The target is a PqqD family protein, and the sequence shown may be one domain of it.

Target sequence: MLAPAEMSADACPQRSEHVQARKVGRDTLVVHLLLKQYHVLNHIAGRIWDLADGTHSGDDIAATIAAEFNADRGAVGDDVANTLQLLTDLRLIELKVAP

The starting binder, an 85-residue minibinder, was the first template: QLFPFAVTTYDLETILKLFIKFVDDTDDEELKKAVHEAYEIYKSIDDEDEEEGLEIIVSILADIISYFKRHGGDIAKFLYLFPQQ

Predicted structure:
Amino acid sequence: MLAPAEMSADACPQRSEHVQARKVGRDTLVVHLLLKQYHVLNHIAGRIWDLADGTHSGDDIAATIAAEFNADRGAVGDDVANTLQLLTDLRLIELKVAP
Amino acid sequence: QLFPFAVTTYDLETILKLFIKFVDDTDDEELKKAVHEAYEIYKSIDDEDEEEGLEIIVSILADIISYFKRHGGDIAKFLYLFPQQ
């Protein structure tokens, strides 16, 4: 698994164009129509999903999540990176170099 | 691990068939119709109408999940008992 190395300073996660999502309570329902898969993201994964708009690096996302949950940035970083990698593995996001 | 991250994945056909099975035992005819319509759209979708079909399916799924969350049905247990992987 290529955890921290894939989250270079230039990479900005972006939601795939083949995915649609809806909020249901605090959860996020995500459908990948081409892969014919349906996913349920809990509250925290859904916040990471919300930030994956192509304008935030993985490091920016981790900092934002740490601030929102009043948590130590170092402790959150690995969890956020692992979540972003999972979303990439599921083809729900793509890693994009910032313009 | 500070966060209990839960991403639960289902094959779309499998989850639609599960919803049909659950709603066929209810008296809610509107819900039955919605679930069956979502499955028919899923079966008929192709590249020509991908974006429109995707939006319709997602909207119907969100309504179905909202219904089950409000009524505390067994489907919530079902979603956690049969994860993809």

The structures are computed and so are the outcomes: a model judged each change in binding from predicted interfaces, and nothing was measured.

## Mutant 1: Q1N, I45V, L54V

Two edits fell in binder loops (Q1N, I45V) and one in helix 3 (L54V). The interaction between the target and this variant was predicted to benefit, by a large margin. L54 had rested on the target's L33; V54 also reached V19, Q20 and V31. V45 met L33, where I45 had only grazed K36, and residue 1 stayed at the edge of the interface. The smaller nonpolar side chains may have suited this largely nonpolar patch, though the three edits cannot be separated. All three were carried into the template.

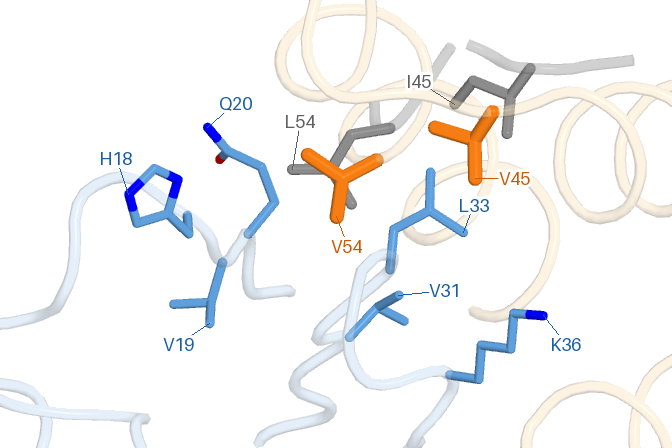
L54V and I45V beside the target's H18, V19, Q20, V31, L33 and K36, with the old side chains gray, the new ones orange and the target's residues blue. Here and below, any dashes link polar atoms that lie close in one sampled model; some don't hold up in repeat predictions, and the text doesn't count them.

## Mutant 2: L2M, A6R, L12P

L2M and A6R changed the N-terminal loop, and L12P the start of helix 1. The short version: likely worse binding. L2 had touched the target's A75, V76 and D79, with a backbone hydrogen bond to D79; M2 held no steady contact. R6 kept the backbone pairing with N42 and gained contact there, but P12 lost the backbone pairing that L12 had made with K36. The whole pose also shifted. Lost backbone anchors may explain the decline, without showing which edit mattered most. The template stayed as it was.

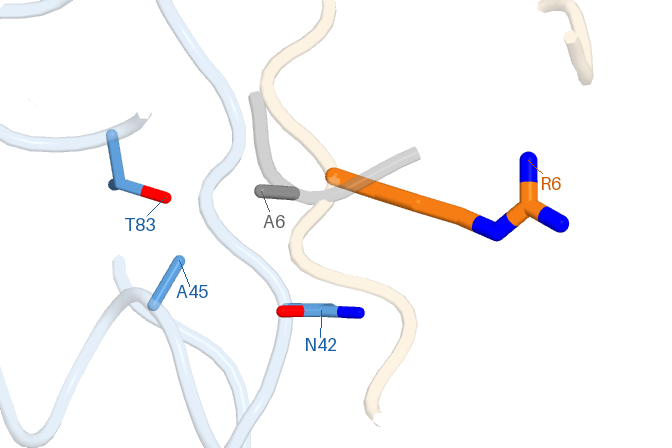
A6R beside the target's N42, A45 and T83.

## Mutant 3: E55M

This single edit lay in helix 3. Computed scoring of E55M against the target placed it below the template. E55 had formed a salt bridge with the target's R22 while lying against Q20. M55 kept only the contact with Q20, and nearby E50 lost its hydrogen bond to H18. Methionine carries no charge, so it could not replace the attraction to R22, a likely reason for the drop. E55 was kept.

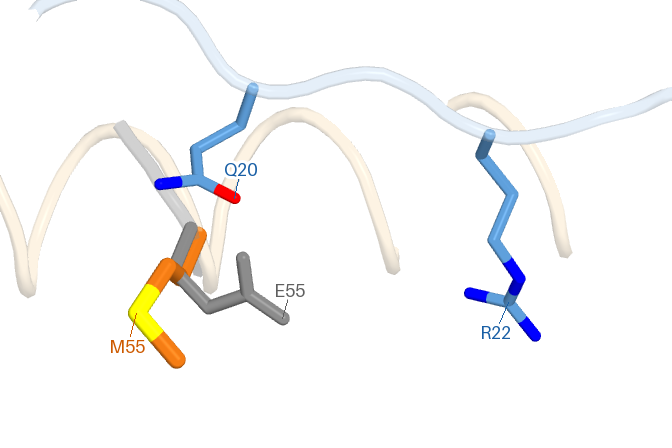
E55M beside the target's Q20 and R22.

## Mutant 4: A6P, L12K, V45A

The edits touched the N-terminal loop, helix 1 and the loop before helix 3. This mutant was built from the template, and toward the target it was predicted to be the weaker binder. P6 preserved the backbone pairing with N42. K12 lost the pairing with K36, as P12 had, and lay against Y38 instead. A45 no longer reached L33, which V45 had touched. The pose shifted again, so the loss at position 12 is only one plausible contributor. None of the edits was kept.

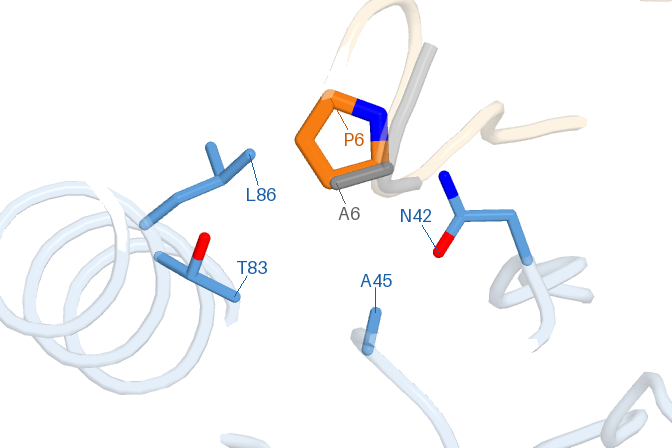
A6P beside the target's N42, A45, T83 and L86.

## Mutant 5: F5W, V54P, A62T

F5W sat in the N-terminal loop, V54P and A62T in helix 3. With these edits made, the binder was predicted to bind the target much worse. W5 retained the backbone hydrogen bond to N42. P54 still met Q20 and L33 but gave up V19 and V31, and T62 only grazed R22, against which A62 had rested. S59 also lost its hydrogen bond to R22. Proline fits poorly inside a helix, which may have hurt here, but the edits were not tested apart. The template was unchanged.

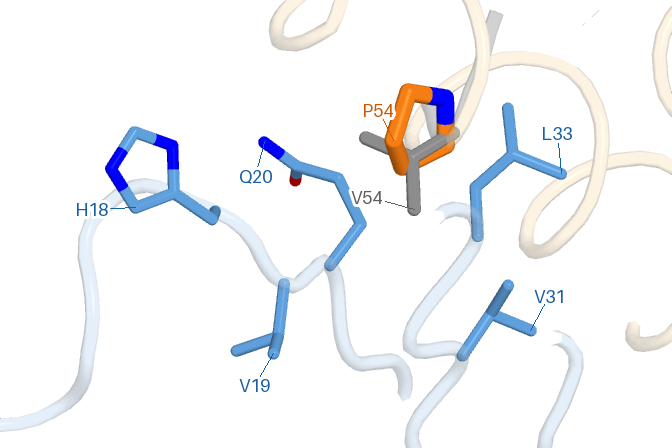
V54P beside the target's H18, V19, Q20, V31 and L33.

## Mutant 6: E50A

This edit lay near the start of helix 3. Swapping in E50A left the binder, by prediction, a stronger one. E50 had made a hydrogen bond to the target's H18 and touched H18 and L34; A50 kept only L34. Elsewhere V58 gained L29, while Y10 lost V40 and I57 lost V31. These contacts do not explain the gain. One possibility is that a charged side chain was poorly matched to nonpolar L34. A50 joined the template.

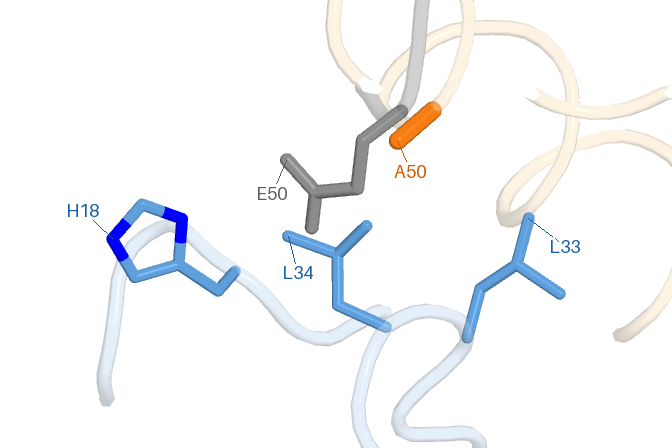
E50A beside the target's H18, L33 and L34.

## Mutant 7: F5I, A6S, T8K

Three edits fell close together, two in the N-terminal loop and T8K in strand 1. The interaction between the target and this variant was predicted to suffer. I5 gave up a backbone hydrogen bond to N42 but settled against I44, A45, I48, D79 and T83. S6 added backbone and packing contact with N42, and K8 kept its backbone pairing with V40. Meanwhile L2 lost A75, V76 and its backbone hydrogen bond to D79. That displacement may have outweighed the local gains. The template stood.

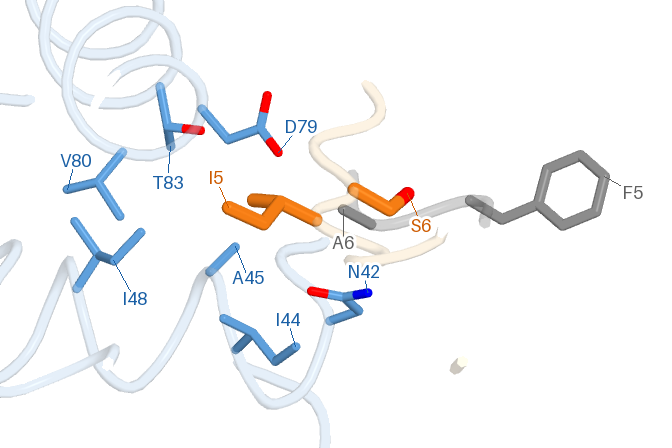
F5I and A6S, with the old binder laid onto the new pose, beside the target's N42, I44, A45, I48, D79, V80 and T83.

## Mutant 8: T8K

Here the strand 1 edit was made alone. The short version for T8K: likely much worse binding. K8 still paired with V40 through the backbone, exactly as T8 had, and its side chain found no new partner. Contacts were lost elsewhere: L2 to A75, P4's backbone hydrogen bond to N42, and V58 to L29. A long, charged side chain may fit this position badly, though the contacts at position 8 itself do not show why. T8 was kept.

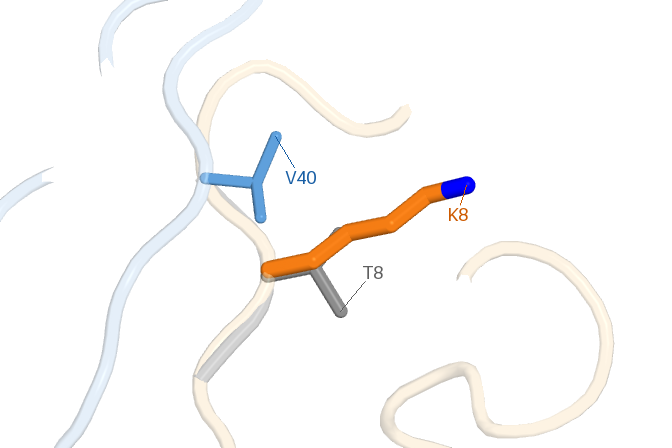
T8K beside the target's V40.

## Mutant 9: A6S

This edit isolated the N-terminal loop position next to F5. Computed scoring of A6S against the target placed it below the template. S6 kept the backbone pairing with N42, added a second backbone hydrogen bond and rested on that residue. F5 also gained I44, I48 and D79, but L2 lost A75, and F3 lost D79 and V80. The contacts were mixed and do not clearly explain the decline. A6 was kept.

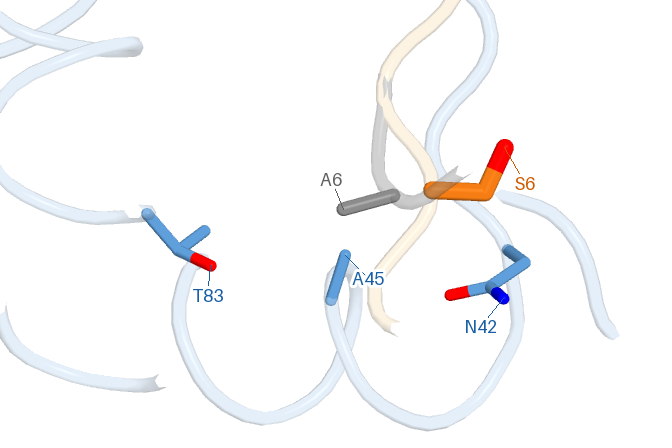
A6S beside the target's N42, A45 and T83.

## Mutant 10: F5I

The remaining edit of that trio was now tried alone. The F5I mutant was built from the template, and toward the target it was predicted to be much the weaker binder. I5 traded a backbone hydrogen bond to N42 for contact with I44, A45, I48, D79 and T83. In the same pose, L2 lost A75, V76 and its backbone hydrogen bond to D79. Filling one nonpolar site may have cost the binder its hold at the neighboring one. F5 was kept.

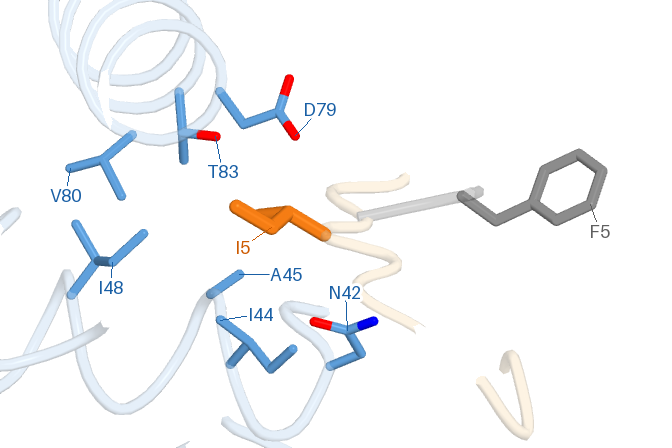
F5I, with the old binder laid onto the new pose, beside the target's N42, I44, A45, I48, D79, V80 and T83.

## Mutant 11: V54L, S59D, I65L

All three edits lay in helix 3, and V54L restored the starting residue. With them made, the binder was predicted to bind the target better. L54 moved from Q20, V31 and L33 to K36. D59 replaced a hydrogen bond to R22 with a salt bridge, and L65 exchanged L29 for V40 while keeping V24. Elsewhere D47 formed a salt bridge with K36, and E51 a hydrogen bond to H18. Better charge pairing may have helped, but the credit is shared. All three edits entered the template.

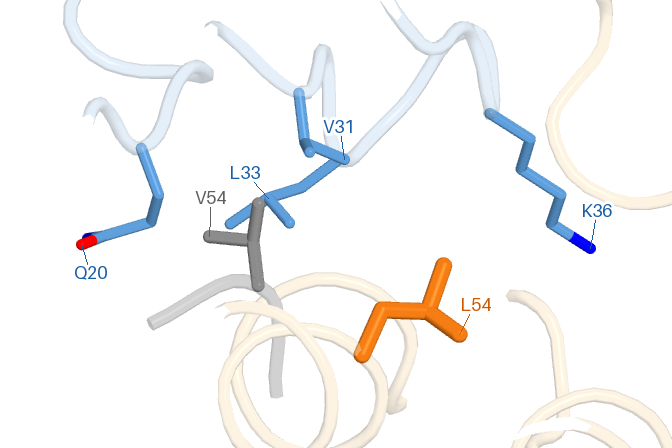
V54L beside the target's Q20, V31, L33 and K36.

## Mutant 12: I15F

This edit lay in helix 1. Swapping in I15F left the binder, by prediction, a much weaker one. Both I15 and F15 rested on the target's Y38, so the aromatic ring won no new partner. F19 lost its own contact with Y38, and the salt bridge between D47 and K36 disappeared. The larger side chain may have crowded its surroundings. I15 was kept.

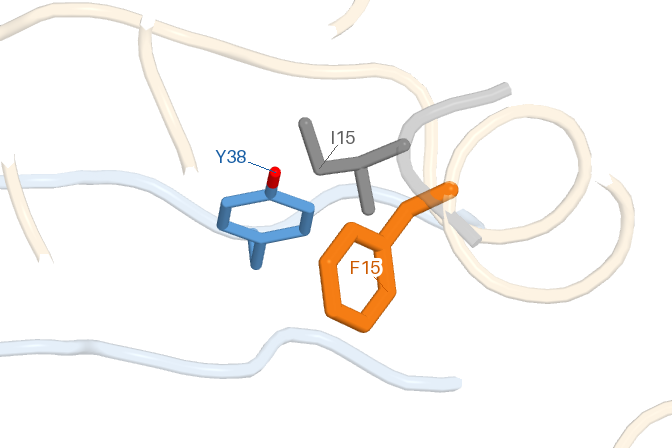
I15F beside the target's Y38.

## Mutant 13: F5I

The loop edit was repeated on the newer template. The interaction between the target and the F5I variant was predicted to be essentially unaffected. F5 now only grazed N42, so there was no backbone hydrogen bond at this position to lose. I5 again met I44, A45, I48, D79 and T83, and A6 gained a backbone hydrogen bond to N42. Against this, L2 lost its backbone hydrogen bond to D79. Gains and losses may have balanced. With no improvement, F5 stayed.

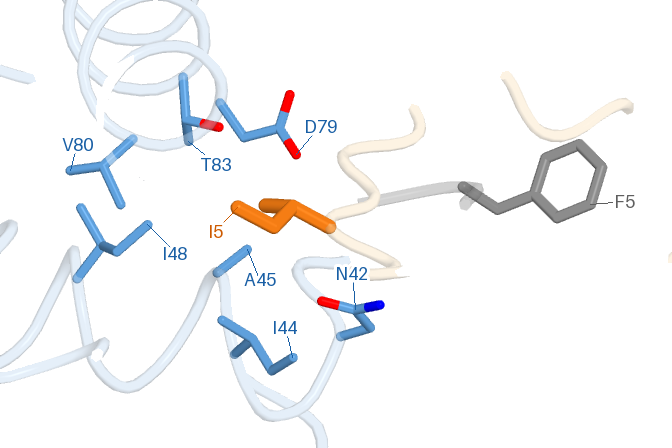
F5I on the newer template, with the old binder laid onto the new pose, beside the target's N42, I44, A45, I48, D79, V80 and T83.

## Mutant 14: I57F

This edit lay in helix 3, at a position with no steady target contact. The short version for I57F: likely worse binding. F57 merely grazed L33, while E51 lost its hydrogen bond to H18 and its contacts with L33 and L34. The bulkier ring may have disturbed that neighboring contact site. I57 was kept.

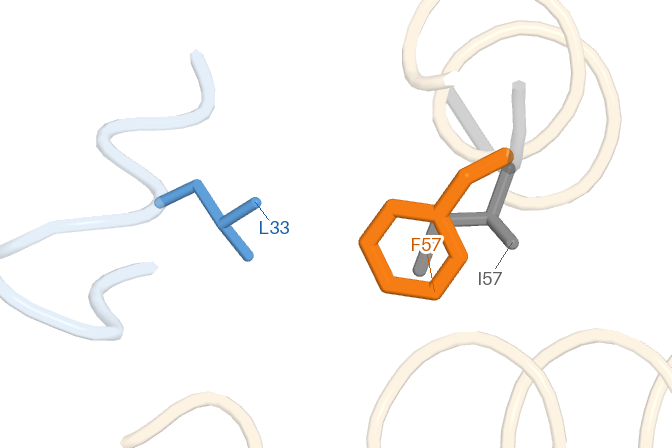
I57F beside the target's L33.

## Mutant 15: T8K, Y42V, V58A

The edits fell in strand 1, helix 2 and helix 3. Computed scoring of this mutant against the target placed it below the template. K8 kept its backbone pairing with V40, and V42 gained a backbone hydrogen bond to K36. The smaller A58 lost Q20 but held R22 and V31. Farther away, D47 lost its salt bridge with K36 and E51 its hydrogen bond to H18. Those polar losses may have contributed, but no single edit can be blamed. The template stayed.

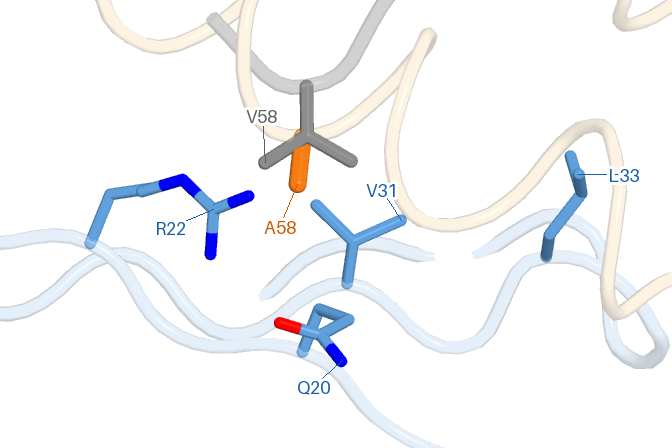
V58A beside the target's Q20, R22, V31 and L33.

## Mutant 16: F5I, G73L, I75P

F5I returned with two edits near the C-terminus, G73L in a loop and I75P in helix 4. This mutant was built from the template, and toward the target it was predicted to be the weaker binder. I5 made its usual nonpolar contacts, and L2 again lost its backbone hydrogen bond to D79. Positions 73 and 75 touched nothing steadily before or after. Since F5I alone had been level on this template, the added pair probably brought the decline, perhaps through the binder's own fold. None was kept.

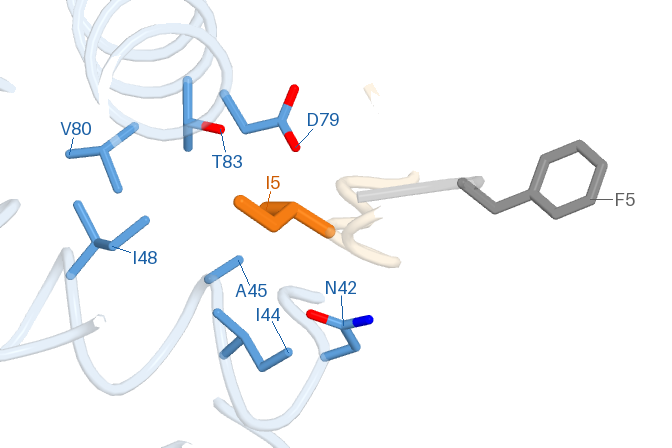
F5I, with the old binder laid onto the new pose, beside the target's N42, I44, A45, I48, D79, V80 and T83.

## The final design

The best design was therefore the template set by mutant 11, predicted to bind far better than the start. It differs by Q1N, I45V, E50A, S59D and I65L: NLFPFAVTTYDLETILKLFIKFVDDTDDEELKKAVHEAYEIYKSVDDEDAEEGLEIIVDILADILSYFKRHGGDIAKFLYLFPQQ

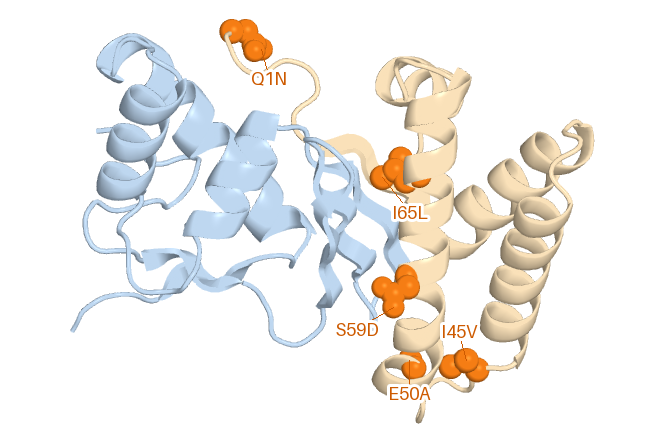
The whole final complex, with the target pale blue, the binder pale orange and the side chains that differ from the start as orange spheres.

## What this target wants from a binder

The predictions favor an N-terminal segment that pairs by backbone with the target's N42, V40, Y38 and K36. Within it, A6 and T8 are best left alone: A6S and T8K each weakened the design when isolated. F5 can stay, since isoleucine ranged from much worse to level. L2 and L12 look worth keeping as nonpolar residues, though their replacements were tested only in groups.

Near the target's R22, acidic side chains look useful. Removing E55 cost binding, while D59 arrived in a group that helped. D47 and E51 may serve K36 and H18 in the same way. Yet E50 was better as alanine, so charge has to suit its exact position.

Helix 3 also needs nonpolar residues at 54, 58 and 65, with leucine at 54 and 65 in the best design. Proline at 54 is a doubtful choice, having appeared only in a much weaker group. Extra bulk at 15 and 57 is best avoided.

Finally, new contacts are not enough. F5I and A6S both gained them locally without any predicted improvement, so an edit should also be judged by what its neighbors lose.